Mutating an antibody Fv against an EthD family reductase

The target is an EthD family reductase from Alphaproteobacteria: MTEQTGPTIVYVSYQGTPETHFDREYYVTQHIPLLTRSWQPHGLESAAAFFRAVDEPGTIAICELRFRDADALTAAMAAPETQAVMADVAQFTAIKPMRVRAAAM

The starting antibody, with VH and VL each numbered sequentially: VH: QVQLVESGGGVVQPGRSLRLSCAASGFTFSEYPMHWVRQAPGKGLEWVAVMSANGDITDYVDSVKGRFTISRDNSKNTLYLQMNRLRAEDTAVYYCARPPGSSGSSSEESKIKNAAVWGQGTTVTVSS VL: DIQMTQSPSSLSASVGDRVTITCRASQGLVGYVGWYQQKPGKAPKRLIYATSNLVSGVPSRFSGSGSGTEFTLTISSVQPEDFVTYYCLQRFLGRWTFGGGTKVEIK

Folding the sequences together gives this model.
Amino acid sequence: MTEQTGPTIVYVSYQGTPETHFDREYYVTQHIPLLTRSWQPHGLESAAAFFRAVDEPGTIAICELRFRDADALTAAMAAPETQAVMADVAQFTAIKPMRVRAAAM
Amino acid sequence: QVQLVESGGGVVQPGRSLRLSCAASGFTFSEYPMHWVRQAPGKGLEWVAVMSANGDITDYVDSVKGRFTISRDNSKNTLYLQMNRLRAEDTAVYYCARPPGSSGSSSEESKIKNAAVWGQGTTVTVSS
Amino acid sequence: DIQMTQSPSSLSASVGDRVTITCRASQGLVGYVGWYQQKPGKAPKRLIYATSNLVSGVPSRFSGSGSGTEFTLTISSVQPEDFVTYYCLQRFLGRWTFGGGTKVEIK
């Protein structure tokens, strides 16, 4: 019997080079507030975004999403608002985001 | 250097069509969403349309829906606006615009490449 | 849909005056604006991004503030080159909504 409970953490990352387009201003001021407003009713607890500190190939941006539990994540992904959140990515980058569900150490 | 150059404007009668072009250089055009913005004589700025980098997503201001079509050819680094059934109220200077890019460097060249970029505009006059 | 109401539509000022321009958004969905300057016959130039951050190379006499639905551009001491038109801009879901503009004229 599984007794694992607690928050579900998802990392959303964008991979590229220093020359790859990523509108950092739009992401922080428009996209993160949009996803926060869209998913808070469905159990999103926090969203934290970070940009790479150095100008090298690899991860350009990463966002840590914390949901109340796995059911909350499932509900958020099925919510009617989610289509708009996913479509908004095209406004700040052509990169397809990578999502990784994480387990705490 | 990052540059946008619009062309294709002119004087036409109501009901006619025009196709505007915006030639892009100095950046990786295929990675950017692109916009059209217009300004009627003596009036303010009005956003017209957007197209995503790969062309899958578009949106338009309500007054031009069904009449204007935004398109792009990434192999030619060119954005287009097909304007059909033109009306007098479509008279304006039409600008293409690129949103800001990512900023990872403090060099002068990087700042120029990452800035928001507007073209010089092309004038469309619709009059009988 | 977001509407941006910019006021005043025009104002008169003397060199050295403090000038204040206001934008009000019809909804608080975004909470940030940009500010643009436009000289006659030229494309707009961005002054302020994300409400309060100066674009590199923009003089420090320009400042922005605000939150929620109300935003302000201030010119602390107007210079001769500042007698032009200003617009606020809000971006949301890929759409750009401009304020109606403010023409700053020499008194």
């Amino acid at each position: 019997m599984t007794e694992q409970t607690g928050p579900t953490i998802v990392y959303v990352s964008y991979q590229g080079t220093p020359e790859t387009h990523f509108d950092r201003e739009y992401y922080v001021t428009q996209h993160i507030p949009l996803l926060t407003r869209s998913w808070q009713p469905h159990g999103l607890e926090s969203a934290a975004a970070f940009f790479r500190a150095v100008d090298e190939p690899g991860t350009i941006a990463i966002c840590e999403l914390r949901f109340r539990d796995a059911d909350a994540l499932t509900a958020a992904m099925a919510a009617p608002e989610t289509q708009a959140v996913m479509a908004d990515v095209a406004q700040f980058t052509a990169i397809k985001p990578m999502r990784v569900r994480a387990a705490a150490m | 250097q990052v540059q946008l150059v619009e062309s294709g404007g002119g004087v036409v009668q109501p009901g006619r069509s025009l196709r505007l072009s915006c030639a892009a250089s100095g950046f990786t055009f295929s990675e950017y969403p692109m916009h059209w913005v217009r300004q009627a004589p003596g009036k303010g700025l009005e956003w017209v349309a957007v197209m995503s980098a790969n062309g899958d997503i578009t949106d338009y201001v309500d007054s031009v829906k069904g009449r204007f079509t935004i398109s792009r050819d990434n192999s030619k680094n060119t954005l287009y606006l097909q304007m059909n059934r033109l009306r007098a109220e479509d008279t304006a200077v039409y600008y293409c615009a690129r949103p800001p890019g990512s900023s990872g460097s403090s060099s002068e060249e990087s700042k120029i490449k990452n800035a928001a970029v507007w073209g010089q505009g092309t004038t469309v006059t619709v009059s009988s | 849909d977001i509407q941006m109401t910019q006021s005043p539509s025009s104002l008169s000022a003397s060199v050295g005056d403090r000038v204040t321009i206001t934008c009000r958004a019809s909804q608080g969905l975004v909470g940030y604006v940009g500010w643009y300057q436009q000289k006659p016959g030229k494309a707009p130039k961005r002054l302020i991004y994300a409400t309060s951050n100066l674009v590199s190379g923009v003089p420090s006499r320009f400042s922005g503030s605000g939150s929620g639905t109300e935003f302000t551009l201030t010119i602390s001491s107007v210079q001769p080159e500042d007698f032009v038109t200003y617009y606020c801009l809000q971006r949301f879901l890929g759409r750009w909504t401009f304020g109606g503009g403010t023409k700053v004229e020499i008194k």

All structures and binding outcomes here are computational estimates, and none has been measured.

Mutant 1. The variant with VH Gly104Tyr and VL Gly31Glu is predicted to bind the target more avidly than the starting antibody, our first template. In CDR-H3, VH Gly104 only grazes target Arg24 and Asp55, whereas tyrosine rests against both and also reaches target Arg52 and Val54. In CDR-L1, VL position 31 has no lasting contact as either glycine or glutamate. The ring's added packing is the visible explanation, but the mutations arrive together, so neither can take the credit alone. Both go forward in the new template.

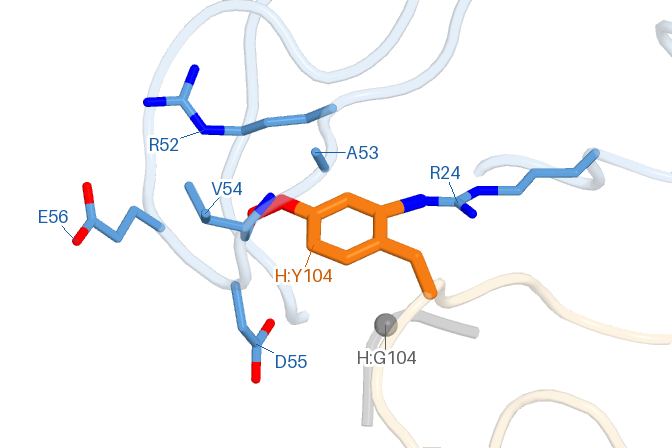
VH Gly104Tyr beside target Arg24, Arg52, Val54 and Asp55, with the old residue in gray, the new side chain in orange and target residues in blue. Throughout, dashed lines are the polar contacts of just the one model drawn; the description keeps to bonds found in a majority of the models.

Mutant 2. If we introduce VH Tyr32Met, VL Val30Trp and VL Gly94Asp, we can expect much looser binding. In the template, VH Tyr32 of CDR-H1 lies against target His21, VL Val30 of CDR-L1 meets target Gln30, and the backbone of VL Gly94 in CDR-L3 hydrogen-bonds to target Tyr26. The mutant cannot be placed reliably on the target, so its contacts are unknown. Losing an aromatic ring, enlarging a valine or charging a glycine site could each upset the fit. We keep the template.

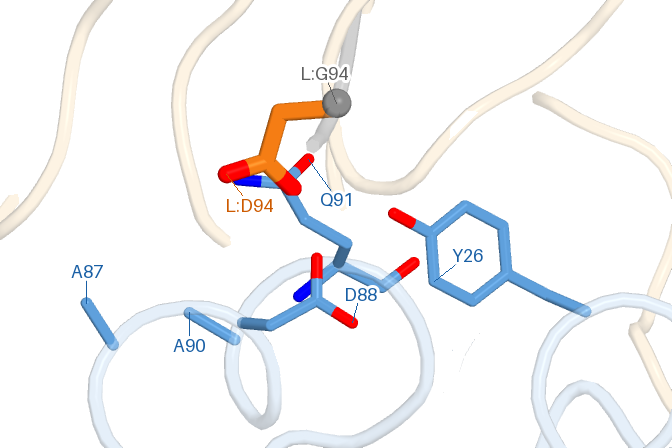
VL Gly94Asp, overlaid on the template's pose, near target Tyr26, Asp88 and Gln91.

Mutant 3. In terms of binding, VH Ser102Gly, VH Tyr104Gly and VL Tyr49Arg are predicted to leave the antibody on par with the template. VH Gly102 retains the backbone hydrogen bond with target Phe22, but lacks serine's side-chain bond to it and the packing against target Phe22 and Arg24. VH position 104 gives up its ring contacts, while the framework residue VL Arg49 leans on target Glu25 as the tyrosine does. A new hydrogen bond from VH Ser103 to the backbone of target Pro18 may help offset the losses. The template is unchanged.

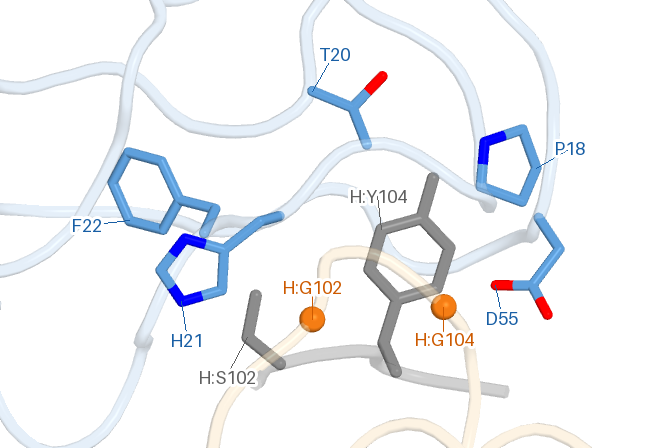
VH Tyr104Gly and Ser102Gly near target Pro18, Phe22 and Asp55, with the template overlaid on the mutant's pose.

Mutant 4. The variant with VH Gly101Arg and VL Tyr49Ile is predicted to bind less avidly than the template. VH Gly101 in CDR-H3 merely skims the target. Arginine forms a salt bridge with target Glu19, lies along target Glu19 to His21, and adds hydrogen bonds to the target backbone. VL Ile49 still touches target Glu25, although VH Ser102 loses its side-chain bond to target Phe22. The contacts look richer overall and do not explain the decline. Neither mutation is kept.

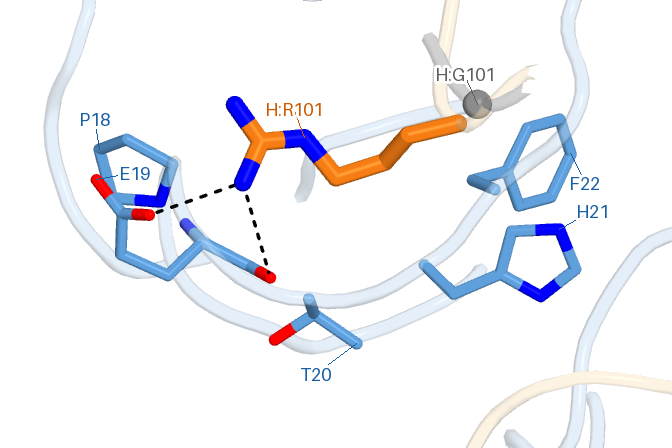
VH Gly101Arg alongside target Glu19, Thr20 and His21.

Mutant 5. With VH Tyr104Gly, Ser106Lys and Ala115Asp, all in CDR-H3, the prediction is tighter binding. The tyrosine's packing disappears, as does the side-chain bond from VH Ser102 to target Phe22, but VH Ser103 now settles against target Pro18 and bonds to its backbone. VH Lys106 comes just within reach of target Asp55, where serine has no stable contact, and VH position 115 makes none before or after. Glycine may let the loop seat differently, and lysine may add a weak attraction to the aspartate, though their effects cannot be separated. This becomes the template, with VH position 104 back to its original glycine.

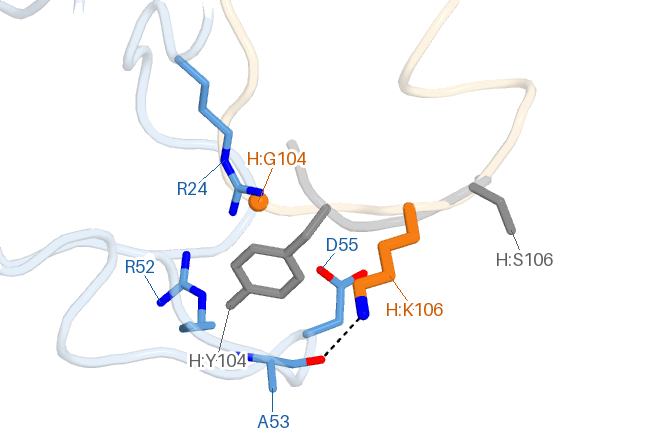
VH Tyr104Gly and Ser106Lys near target Arg24, Arg52 and Asp55, with the preceding template overlaid on the mutant's pose.

Mutant 6. Together, VH Ser102Gly and VL Phe92Tyr make the antibody superior to the template in predicted binding. VH position 102 trades its backbone hydrogen bond with target Phe22 for glancing contact with target Thr20, Phe22 and Arg24. In CDR-L3, VL Tyr92 brushes target Tyr26, Gln30 and Arg37 as phenylalanine does, and now target Leu34 too. Elsewhere, VH Glu31 gains packing against target Thr20. A more pliable CDR-H3 or the added hydroxyl at a partly polar edge might help, but the contacts offer no clear cause. Both mutations join the template.

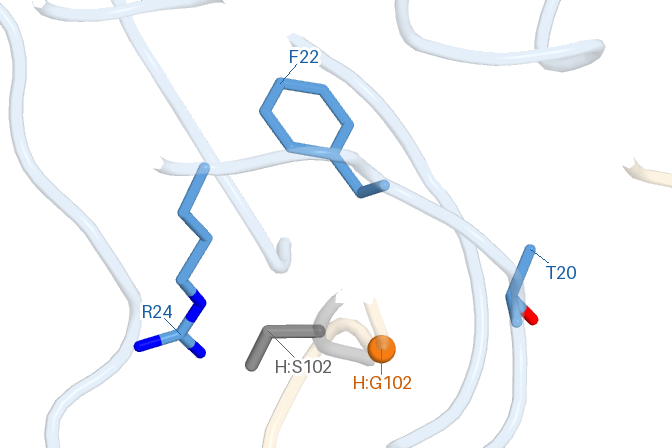
VH Ser102Gly next to target Thr20, Phe22 and Arg24.

Mutant 7. The variant with VH Asp115Ala and VL Tyr92Phe is predicted to bind less avidly than the template. Both mutations restore starting residues. VL Phe92 loses the faint contact with target Leu34, VH Glu31 comes away from target Thr20, and VH position 115 still holds no target residue. At least one of VH Asp115 and VL Tyr92 therefore seems useful despite little or no direct contact, perhaps by shaping its loop. The template retains both.

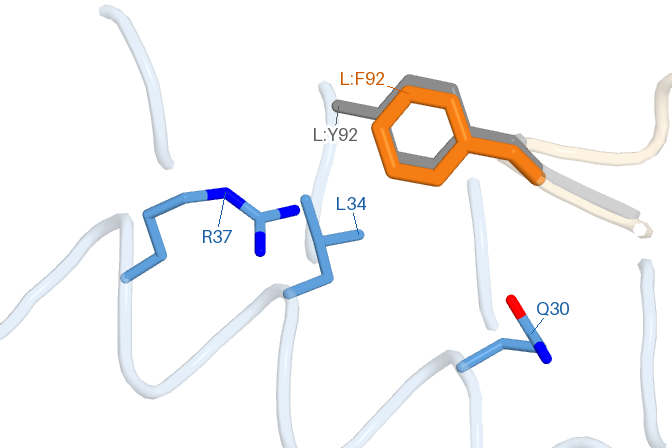
VL Tyr92Phe near target Gln30, Leu34 and Arg37.

Mutant 8. If we introduce VH Pro100Ser and Ser107Lys into CDR-H3, the modelled binding loosens. Proline and serine at VH position 100 both sit lightly against target His21, Asp23 and Glu25, and VH position 107 has no persistent partner either way. The loop gains backbone hydrogen bonds to target Arg52 and Arg24, but VH Glu108 now lies close to target Asp55. Repulsion between these acids, or the loss of proline's rigidity, may outweigh the new bonds. We stay with the template.

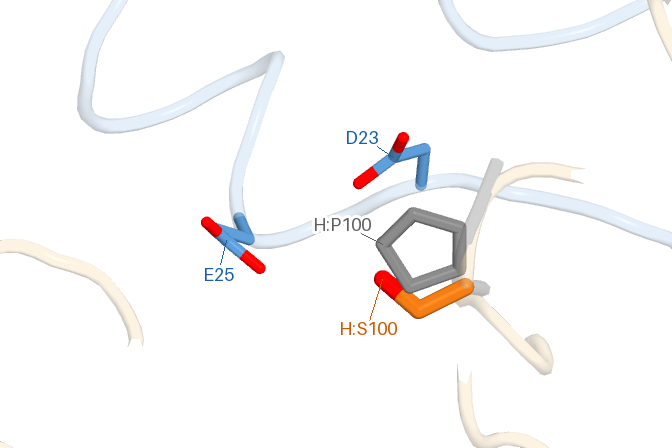
VH Pro100Ser beside target Asp23 and Glu25.

Mutant 9. For binding the target, VH Gly102Phe and VL Gly94Lys are predicted to make the antibody far inferior to the template. Where glycine hardly makes contact, VH Phe102 spreads over target Pro18, His21, Phe22 and Arg24. VL Lys94 reaches target Gln91, but the glycine's backbone hydrogen bond to target Tyr26 is gone. Glycine allows backbone angles that strain other residues, so CDR-L3 may need it to make that bond, although the phenylalanine could also be at fault. Neither mutation goes forward.

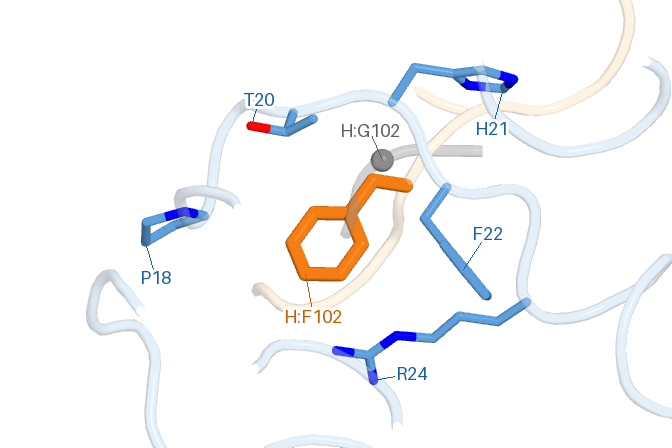
VH Gly102Phe among target Pro18, His21, Phe22 and Arg24.

Mutant 10. The variant with VH Ile57Tyr and Lys106Ser is expected to bind about as well as the template. In CDR-H2, isoleucine's packing against target Ala87 gives way to a marginal contact between tyrosine and target Gln91. VH Ser106 grazes target Asp55 much as lysine does. Unless opposing effects cancel, neither the isoleucine contact nor the lysine charge appears to contribute much. The template stands.

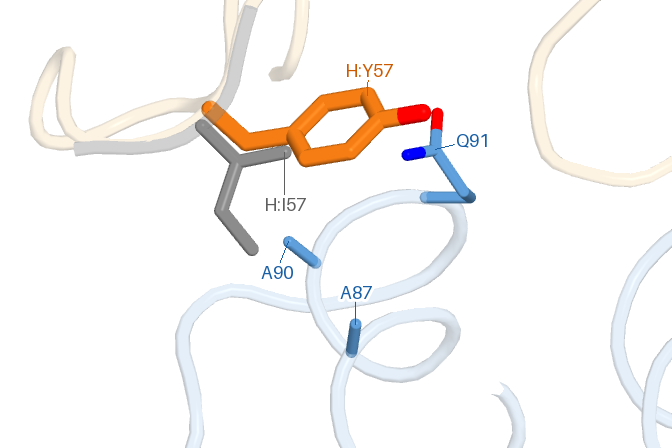
VH Ile57Tyr near target Ala87, Ala90 and Gln91.

Mutant 11. On introducing VH Pro33Leu, VL Leu29Arg and VL Arg91Glu, we see far looser computed binding. In the template, VH Pro33 rests on target Gln91, and VL Leu29 meets target Arg37 through packing and a backbone hydrogen bond. VL Arg91 in CDR-L3 forms salt bridges with target Asp23 and Glu25 and lies against target Tyr26. No trustworthy arrangement emerges for the mutant, but charge offers a plausible reason: in the old arrangement, VL Glu91 would face acids and VL Arg29 would neighbor another arginine. We discard all three mutations.

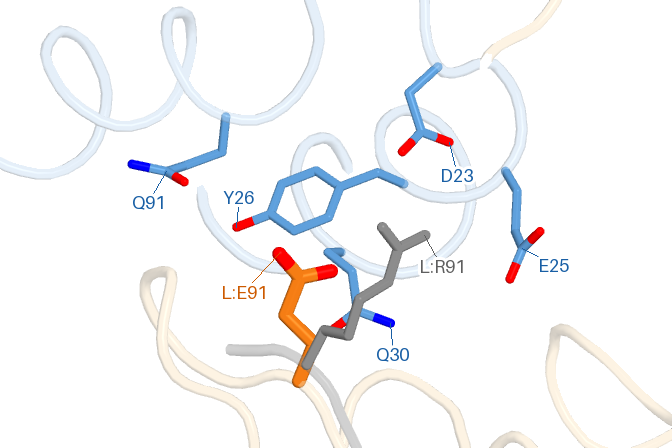
VL Arg91Glu, overlaid on the template's pose, near target Asp23, Glu25 and Tyr26.

Mutant 12. The combination of VH Ile57Pro, VH Ser105Tyr and VL Gly94Gln is far inferior to the template in predicted binding. VH Pro57 loses the contact with target Ala87. In CDR-H3, VH Tyr105 replaces serine's side-chain hydrogen bond to target Asp55 with a backbone one, leans on target Arg24 and bonds to the backbone of target Arg52. VL Gln94 touches target Gln91 but forfeits the bond to target Tyr26, and VL Arg91 loses its salt bridge to target Glu25. As in mutant 9, new CDR-H3 contacts seem unable to make up for a disturbed CDR-L3. The template is retained.

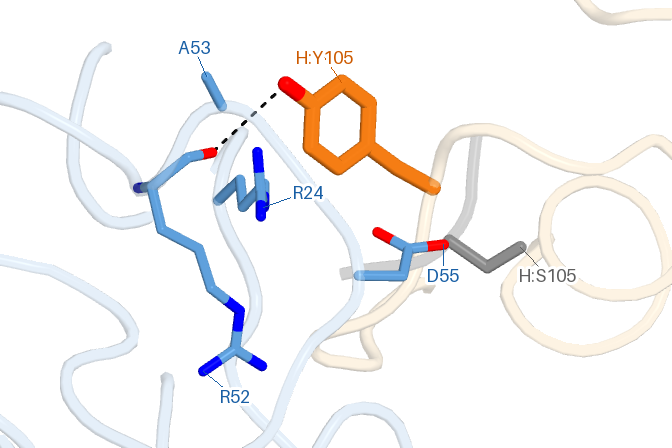
VH Ser105Tyr beside target Arg24, Arg52 and Asp55.

Mutant 13. The variant with VH Pro33Asn and Gly104His is expected to bind much less avidly than the template. In CDR-H1, asparagine exchanges proline's packing against target Gln91 for hydrogen bonds to the backbone of target Ala90 and Gln91. VH His104 presses against target Arg24 and Ile60, whereas glycine only skims the surface. Meanwhile, VH Ile57 leaves target Ala87, and the salt bridge from VL Arg91 to target Glu25 breaks. These losses away from the mutated sites suggest that the antibody shifts to accommodate the new residues. Neither is adopted.

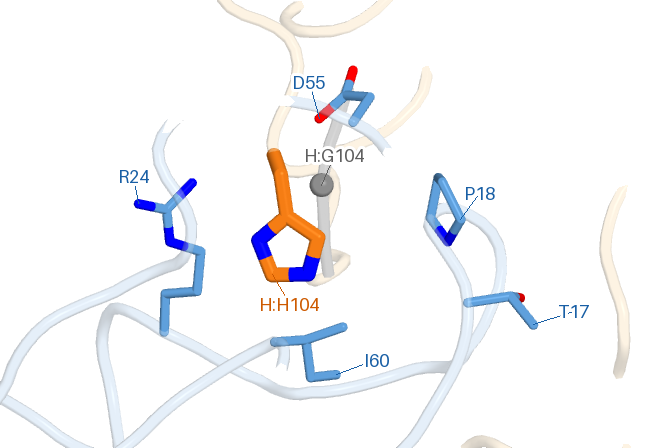
VH Gly104His near target Pro18, Arg24, Asp55 and Ile60.

Mutant 14. If we introduce VH Ala53Thr and VL Tyr49His, we can expect a large drop in binding. In CDR-H2, threonine firms up alanine's slight contact with target Ala94. VL His49 keeps the packing against target Glu25 and adds a hydrogen bond to it, as does the backbone of VL Ala50. However, VL Arg46 and Arg91 both lose their salt bridges to that glutamate, and VL Leu93 loses its backbone bond to target Tyr26. Swapping charge pairs for hydrogen bonds is probably a poor trade here, though we cannot assign it to one mutation. We keep the template.

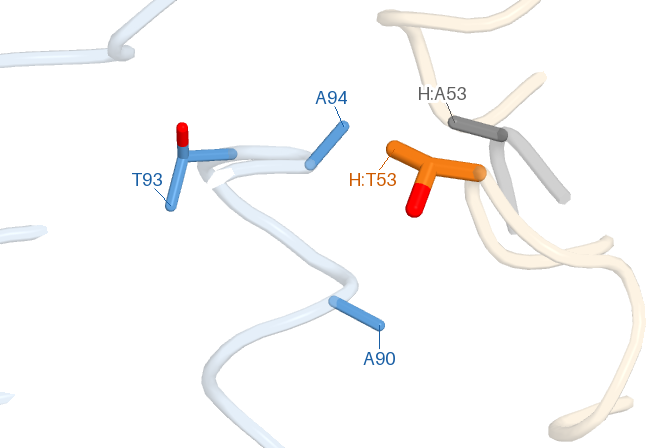
VH Ala53Thr next to target Ala90, Thr93 and Ala94.

Mutant 15. In terms of modelled binding, VH Pro33Arg, VL Arg91Tyr and VL Gly94Lys leave the antibody far behind the template. Its position on the target is too uncertain for us to read new contacts. Tyrosine cannot reproduce the salt bridges from VL Arg91 to target Asp23 and Glu25. Long, charged side chains also replace the compact residues that meet target Gln91 and Tyr26, so any of the three mutations may contribute. None is carried forward.

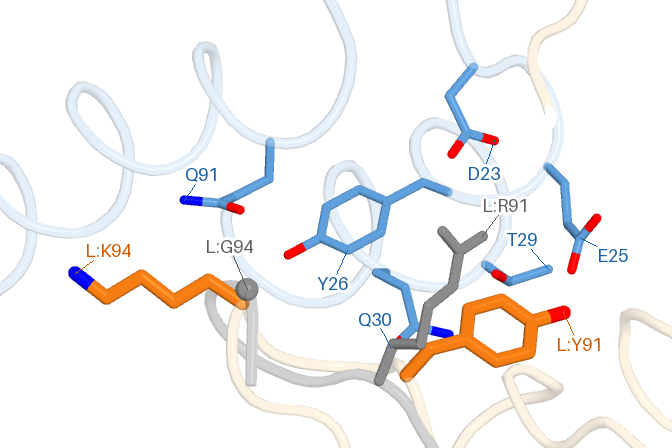
VL Arg91Tyr and Gly94Lys, overlaid on the template's pose, near target Asp23, Glu25, Tyr26 and Gln91.

The best design overall is mutant 6, which is predicted to bind far better than the starting antibody and has a confidently modelled interface. It carries VH Ser102Gly, Ser106Lys and Ala115Asp, together with VL Gly31Glu and Phe92Tyr.

Its sequence is: VH: QVQLVESGGGVVQPGRSLRLSCAASGFTFSEYPMHWVRQAPGKGLEWVAVMSANGDITDYVDSVKGRFTISRDNSKNTLYLQMNRLRAEDTAVYYCARPPGGSGSKSEESKIKNDAVWGQGTTVTVSS VL: DIQMTQSPSSLSASVGDRVTITCRASQGLVEYVGWYQQKPGKAPKRLIYATSNLVSGVPSRFSGSGSGTEFTLTISSVQPEDFVTYYCLQRYLGRWTFGGGTKVEIK

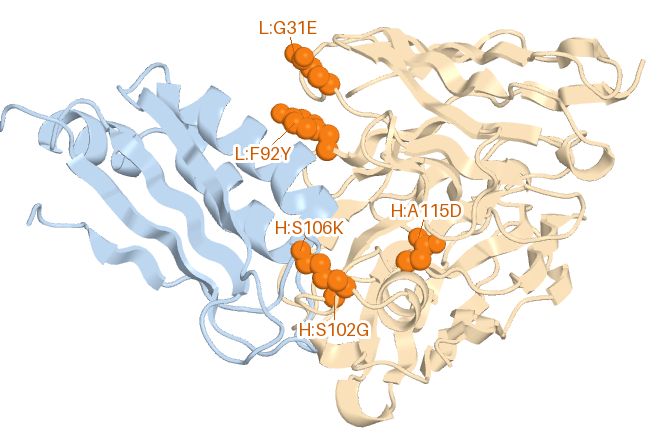
The final complex, with the target in pale blue, the antibody in pale orange and the side chains that differ from the start as orange spheres.

Against this target, the predictions favor positive charge facing target Asp23 and Glu25. VL Arg91 pairs with both, and VL Arg46 and Tyr49 also engage the glutamate. They also favor glycine at VL position 94, whose backbone joins that of VL Leu93 in bonding to target Tyr26, and a compact proline at VH position 33 against target Gln91. Every mutant that replaces VL Arg91, VL Gly94 or VH Pro33 fares far worse, although each carries other mutations too. Around this core, VH Glu31 and Tyr32 meet target His21, while VL Leu29, Val30 and Tyr32 supply hydrophobic and aromatic packing against target Arg37, Gln30 and Thr29.

In CDR-H3, the predictions lean toward small residues from VH position 102 to 105. Glycines flank VH Ser103 as it bonds to the backbone of target Thr17, Pro18 and Thr20, and VH Ser105 bonds to target Asp55. Bulk is not ruled out, since VH Tyr104 appears in an improved mutant. VH Asp115 and VL Tyr92 are worth keeping together, while VH positions 57 and 106 seem to tolerate some change. Above all, the predictions argue against gaining new contacts at the expense of the salt bridges to target Glu25 or the backbone hydrogen bonds to target Tyr26.